The starting design was a 64-residue minibinder of three helices, lying against the strands and C-terminal tail of its target, a ubiquitin related modifier 1 family protein from Ruminiclostridium papyrosolvens. All structures and binding effects described here were computed; none were measured.

The target: MVNVEVSKAICDIGTRQIENSNITISEMLNLLSQESEVFRRNVFTEENEISSHILIFVNSSDYRAKGGADYVLNDNDDIKILALLGGG

The starting binder: QTEAEKAILDQIDWIIKNSNITKREFLEIILKAWKELLKEVKDPSERADIKRNISFVESLLAQQ

Modelled complex:
Amino acid sequence: MVNVEVSKAICDIGTRQIENSNITISEMLNLLSQESEVFRRNVFTEENEISSHILIFVNSSDYRAKGGADYVLNDNDDIKILALLGGG
Amino acid sequence: QTEAEKAILDQIDWIIKNSNITKREFLEIILKAWKELLKEVKDPSERADIKRNISFVESLLAQQ
């Protein structure tokens, strides 16, 4: 079970729990995008890359320090997704 | 710029209350992220916004 919390600056999803911990950060973001088009538009560029304006924390560490979008979720992971504010 | 500053302060409160990330750690992470973003962003208005946010966060770090 993975806990995902999305900042309201991105959308109104709030908190989600993901049963399947064998997916990557990229796959997780795609699942959330299927749930909310607003999430998709704010998190992904038109080229389907993760926006440079997005911060993702895995257990209080920046996901890029853990291998980036290819990081595979583990049970009890706590994911926080935020927008880097003021830059657009 | 007060609206942008308020949004930054609200985000700080949210992350501190909901994680083990300290205020200082969070501010340093977003500061580094903005500085990296400036290397890519070309639009003058967007660059100015990012620079203002950097200055604000640097002032918050100096107060610690």
């Amino acid at each position: 079970m993975v806990n995902v919390e999305v900042s309201k600056a991105i959308c109104d999803i709030g908190t989600r729990q993901i049963e399947n911990s064998n997916i990557t950060i990229s796959e997780m973001l795609n699942l959330l995008s299927q749930e909310s088009e607003v999430f998709r538009r704010n998190v992904f560029t038109e080229e389907n890359e993760i926006s440079s304006h997005i911060l993702i924390f895995v257990n209080s560490s920046d996901y890029r320090a853990k291998g980036g979008a290819d990081y595979v979720l583990n049970d009890n992971d706590d994911i926080k997704i935020l927008a880097l504010l003021g830059g657009g | 710029q007060t609206e942008a500053e308020k949004a930054i302060l609200d985000q700080i409160d949210w992350i501190i209350k909901n994680s083990n990330i300290t205020k200082r750690e969070f501010l340093e992470i977003i500061l580094k992220a903005w500085k990296e973003l400036l290397k890519e962003v070309k639009d003058p208005s967007e660059r100015a916004d990012i620079k203002r946010n950097i200055s604000f966060v640097e002032s918050l770090l100096a107060q610690q």

The binder's first helix met the target around K80 and L82, its second covered F57 and L84, and its third reached H53 and L85. Each candidate was made from the parent sequence, meaning the best design up to that point.

The first candidate carried E3R, at a position in the first helix with no steady target contact. Following this mutation, the binder was predicted to bind about as strongly as before. The arginine found no lasting partner either, which may explain why reversing the charge mattered so little. The parent sequence stayed.

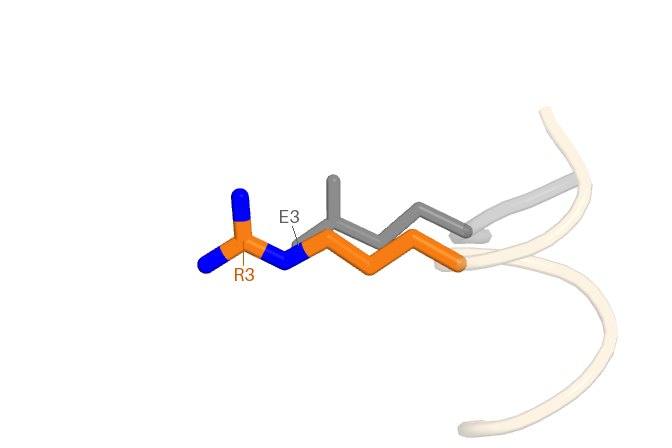
E3R, with the old side chain gray and the new one orange; target residues, otherwise blue, are too distant to appear. The close-ups each come from a single predicted structure, whose polar contacts are dashed; the text counts only contacts that most of the models share.

Next came F26V/L37K. F26 had rested on the target's F57 and L82, and L37 on its H53. The pair seemed to diminish predicted affinity and was dropped. No reliable pose emerged, but shrinking an aromatic ring and replacing a leucine with a charge could each cost hydrophobic packing.

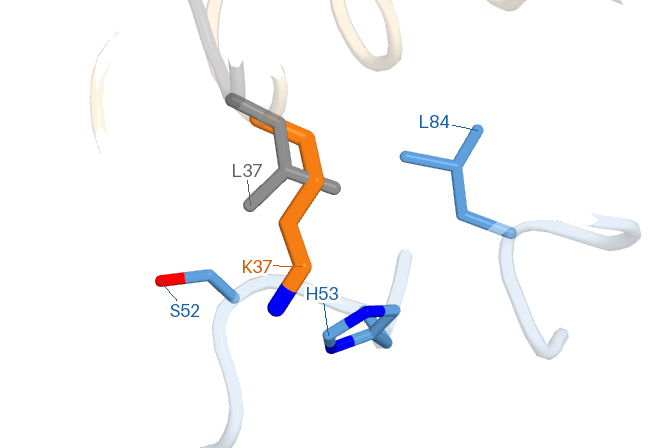
L37K, laid onto the earlier design's pose, with target S52, H53 and L84.

The binder was then altered by E40V, where the glutamate had only grazed target S52. Its modelled grip stayed about as it was, and the mutation was not kept. Valine also just brushed S52, suggesting a position at the margin of the interface.

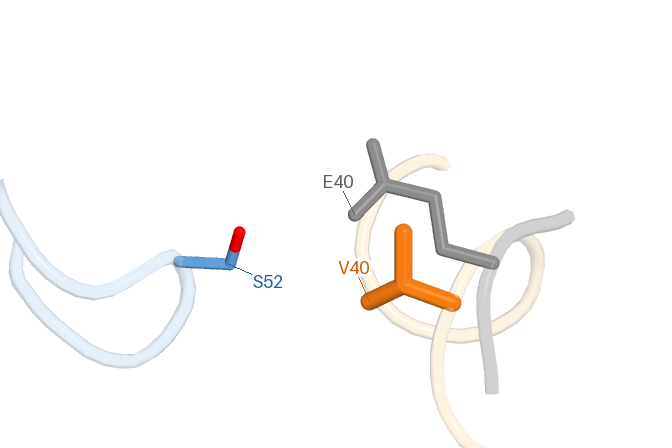
E40V beside target S52.

E3R/I30F combined the earlier arginine with a mutation of I30, which had leaned on target L84. Following these changes, the binder was predicted to bind more strongly, and it became the parent sequence. F30 reached both L55 and L84 of the target, while binder Q11 gained a hydrogen bond to target S7. Since E3R alone had been neutral, the likely cause was the larger ring covering more hydrophobic surface.

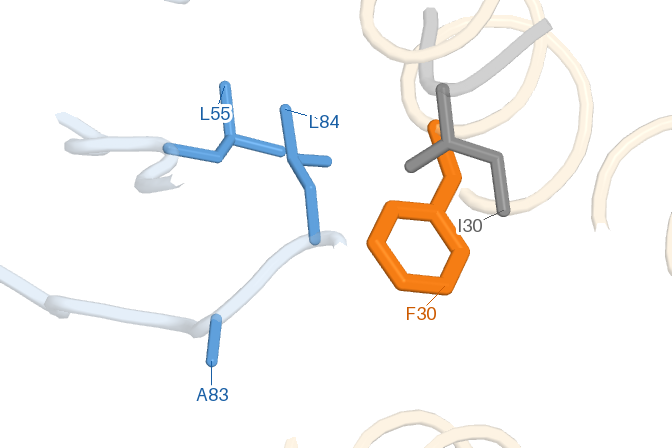
I30F with target L55, A83 and L84.

F30W/V41Y enlarged that ring on L55 and L84 and replaced a loop valine that skimmed target H53. This appeared to lower computed affinity, so it was set aside. W30 kept L84 but lost L55. Y41 hydrogen-bonded to H53, while binder E46 lost its own bond there. Either a poorer ring fit or the exchange of partners could have been responsible.

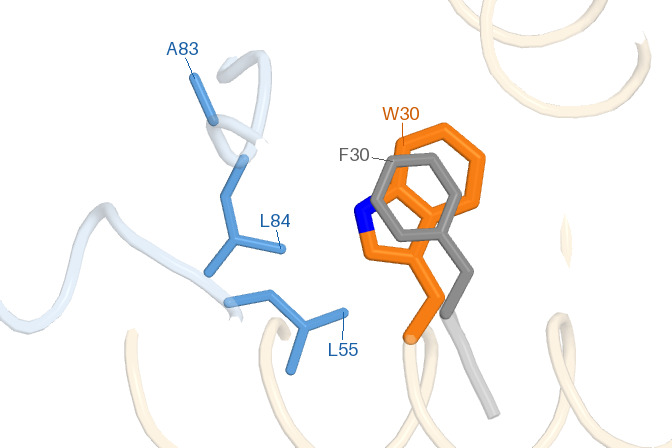
F30W with target L55, A83 and L84.

In I15E/W34L, the isoleucine had touched the target's F57, K80 and L82, and the tryptophan its L84 and L85. The predicted grip was greatly loosened, and the candidate was discarded. There was no dependable pose to inspect. Burying a charge at position 15 could be costly, though this pair alone could not assign blame.

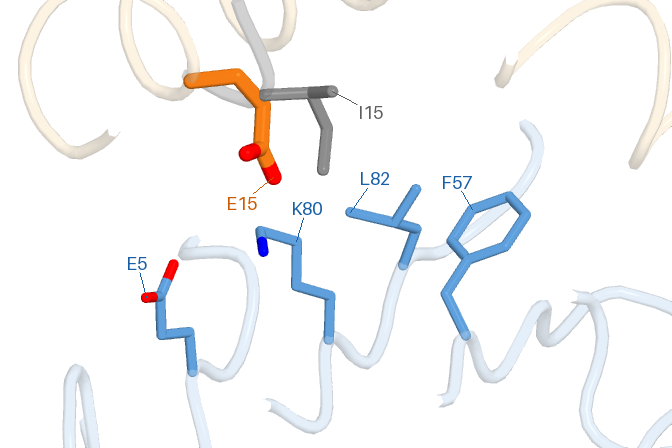
I15E with target E5, F57, K80 and L82.

N18Q/F30Y changed an asparagine whose backbone bonded to target K80, along with the phenylalanine on target L55 and L84. Afterwards, the binder was expected to bind far more weakly, and the parent sequence stood. The complex could not be placed with confidence. Tyrosine's hydroxyl may have been unwelcome between leucines, but N18Q could also have contributed.

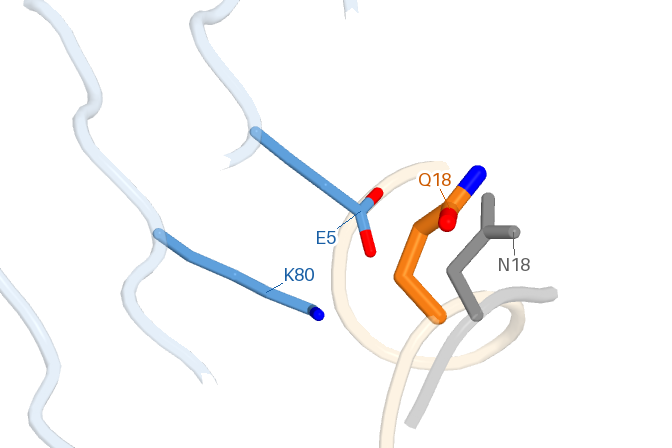
N18Q near target E5 and K80.

I12M concerned a residue in the first helix that made no consistent contact with the target. It seemed to enhance predicted affinity and was carried forward. The methionine made no steady contact either. Elsewhere, binder F30 gained target L82 and binder I50 gained target L85, while binder F26 lost its packing. The helices may have settled differently, but the contacts offered no clear explanation.

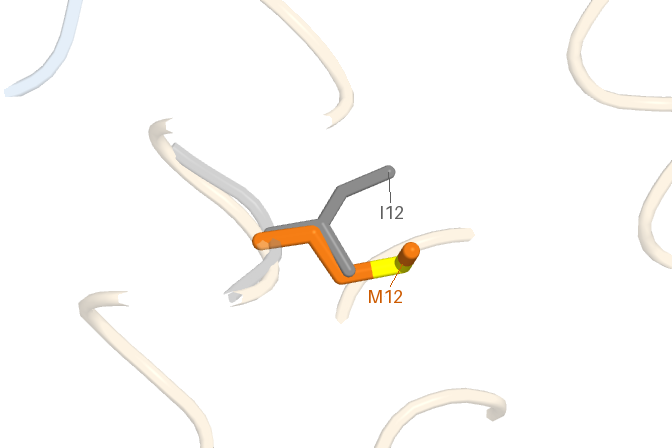
I12M, with no target residue near enough to draw.

The next candidate was altered by Q11F/W14V. Q11 had hydrogen-bonded to the target's S7 and A83 backbone, and W14 had spread across its E5, V6, S7, K80 and L82. The modelled hold weakened sharply, and neither mutation was retained. No trustworthy pose remained. Losing the glutamine's hydrogen bonds, the tryptophan's broad face, or both would plausibly account for that.

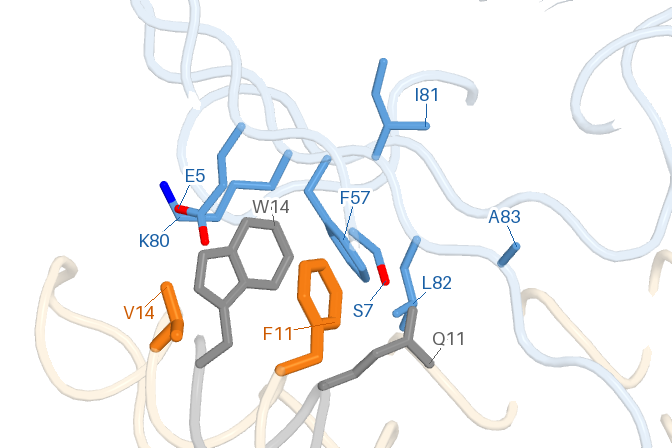
Q11F/W14V with target E5, S7, F57, K80, L82 and A83.

I21V/V41S took us to the binder's loops, where I21 had lain against target F57 and S60, and V41 had no stable partner. With these mutations, binding was predicted to be stronger, and both entered the parent sequence. V21 touched only S60, and S41 did not engage the target, so the contacts left this gain unexplained.

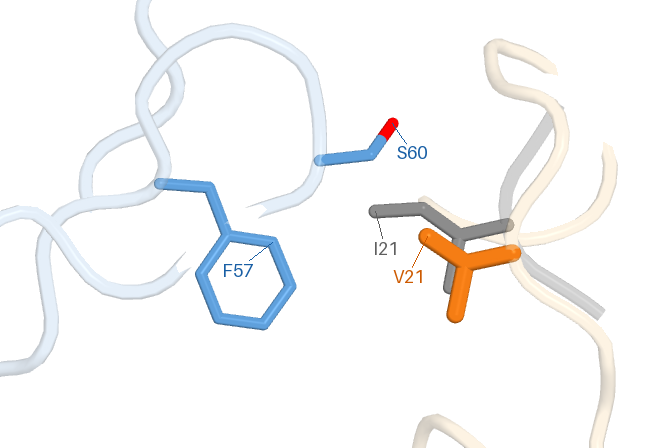
I21V beside target F57 and S60.

W14Q/F30I replaced the tryptophan spanning the target's strands from E5 to L82, and the phenylalanine on its L55, L82 and L84. The combination seemed to reduce modelled affinity and was dropped. Q14 hydrogen-bonded to target E5 and the V6 backbone, but neither new residue reached L82. The polar bonds probably failed to repay the lost aromatic packing.

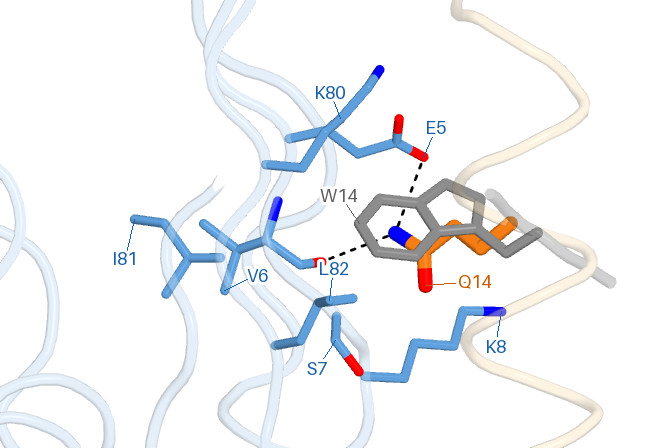
W14Q with target E5, V6, S7, K80 and L82.

In the third helix, E46R altered a glutamate that had hydrogen-bonded to target H53 and touched target L85. The predicted grip became much looser, and the parent sequence was unchanged. Arginine merely brushed target G87, and binder I50 also lost L85. The glutamate had probably helped hold this helix against the target.

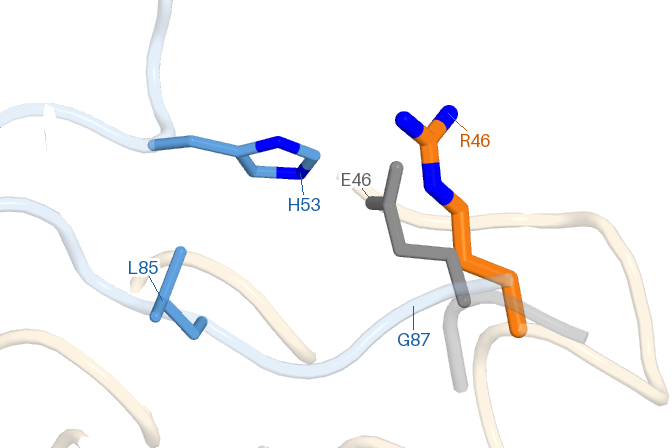
E46R with target H53, L85 and G87.

A33P changed a small residue in the second helix that sat on target L84. Following this mutation, computed binding was far weaker, so alanine stayed. Proline still touched L84, but binder L37 and E46 both lost target L85. Proline lacks the backbone hydrogen that a helix uses for bonding, so distortion was a likely cause.

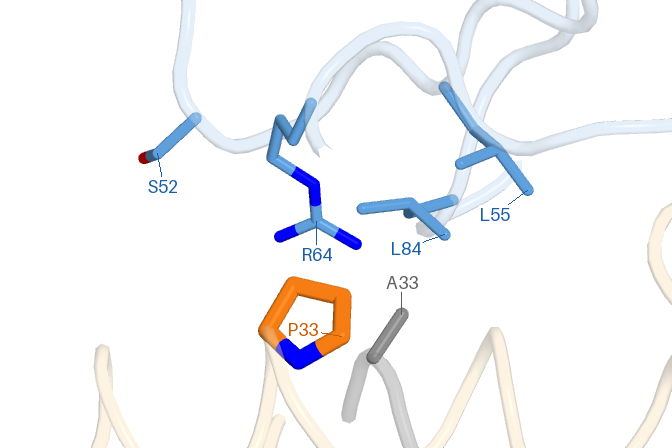
A33P with target S52, L55, R64 and L84.

W34L then returned on its own, replacing a tryptophan that now rested on target L84 and bonded to its backbone. It appeared to raise predicted affinity and was kept. Leucine retained the packing without the hydrogen bond. Binder F26 regained target F57 and L82, and binder I29 reached target L55, although F30 kept only L84. The smaller residue may have let the helix seat better. This also pointed to I15E as the trouble in the earlier pair, albeit in a different parent sequence.

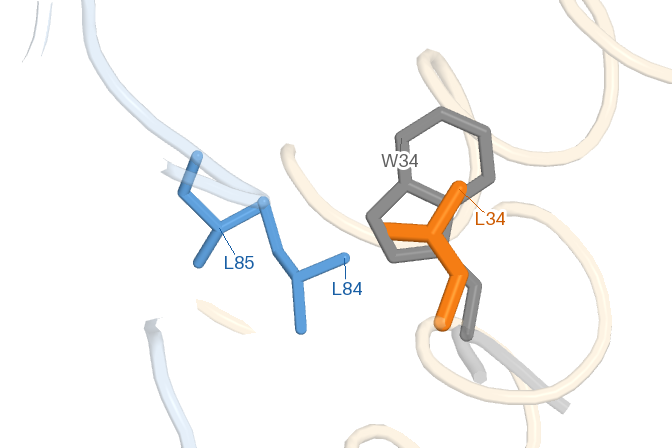
W34L beside target L84 and L85.

The binder was next altered by F30I/Q63E. F30 had touched target L84, while Q63, near the binder's end, had no steady contact. The modelled grip loosened, and the candidate was set aside. I30 still met L84 and E63 stayed free, but binder F26 lost target L82 and binder I29 lost target L55. The ring may have supported its neighbours, though its effect was not isolated.

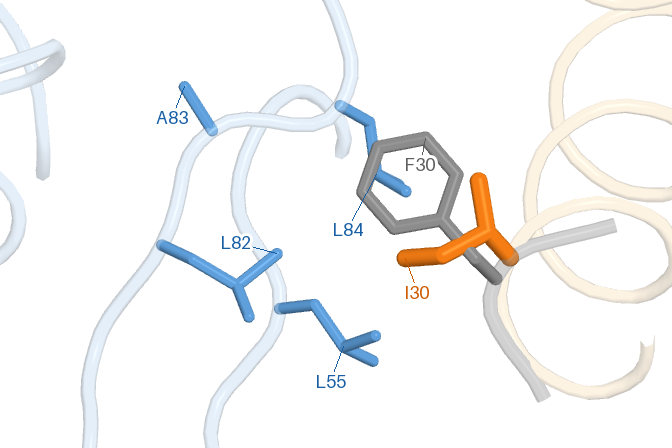
F30I with target L55, L82, A83 and L84.

In A7V/E36R, the alanine had grazed target G86 and G87, and the glutamate had formed a salt bridge with target R64. Following these mutations, the binder was predicted to bind more strongly, and both were adopted. V7 lightly touched target A9 and G86. R36 bonded to the target's S52 backbone and lay against R64 despite their like charges, while binder R3 settled on target G87. These contacts may have outweighed the lost salt bridge, but neither mutation could be credited alone.

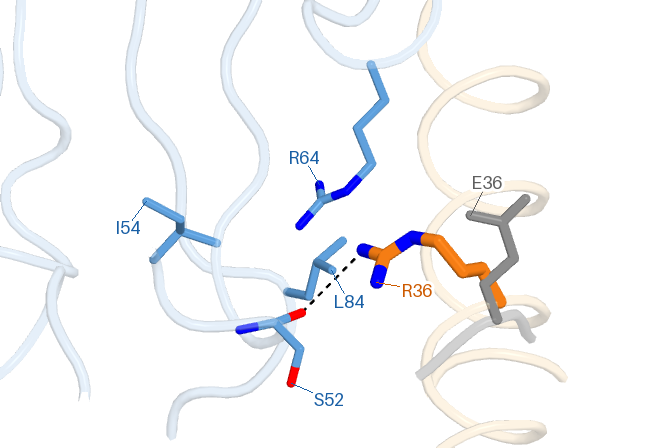
E36R with target S52, I54, R64 and L84.

That candidate was the best overall. It carried E3R/A7V/I12M/I21V/I30F/W34L/E36R/V41S, had a confidently modelled interface, and was predicted to bind far better than the starting design.

The final binder: QTRAEKVILDQMDWIIKNSNVTKREFLEIFLKALKRLLKESKDPSERADIKRNISFVESLLAQQ

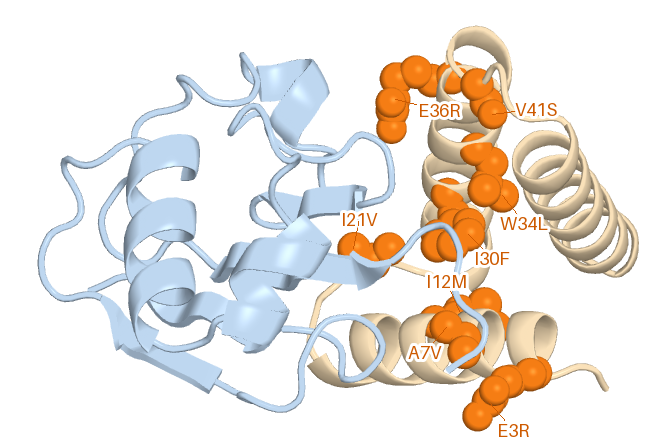
The final complex, with the target pale blue, the binder pale orange and the side chains that differ from the start as orange spheres.

So what did this target want? The predictions favored hydrophobic cover for its L55, F57, L82, L84 and L85. On the binder, that meant aromatic rings at 14, 26 and 30, with phenylalanine preferred at 30, aliphatic side chains at 15, 21, 29, 37 and 50, alanine at 33, and leucine over tryptophan at 34. Around that patch, they favored hydrogen bonds from binder Q11 to target S7 and A83, from binder E46 to target H53, and from binder R3, R36 and N53 to the target's backbone.

The predictions most clearly disfavored proline at 33 and arginine at 46. Less certainly, because those mutations came in pairs, they argued against charges at 15 or 37, tyrosine or tryptophan at 30, and giving up the glutamine at 11 or the rings at 14, 26 and 30.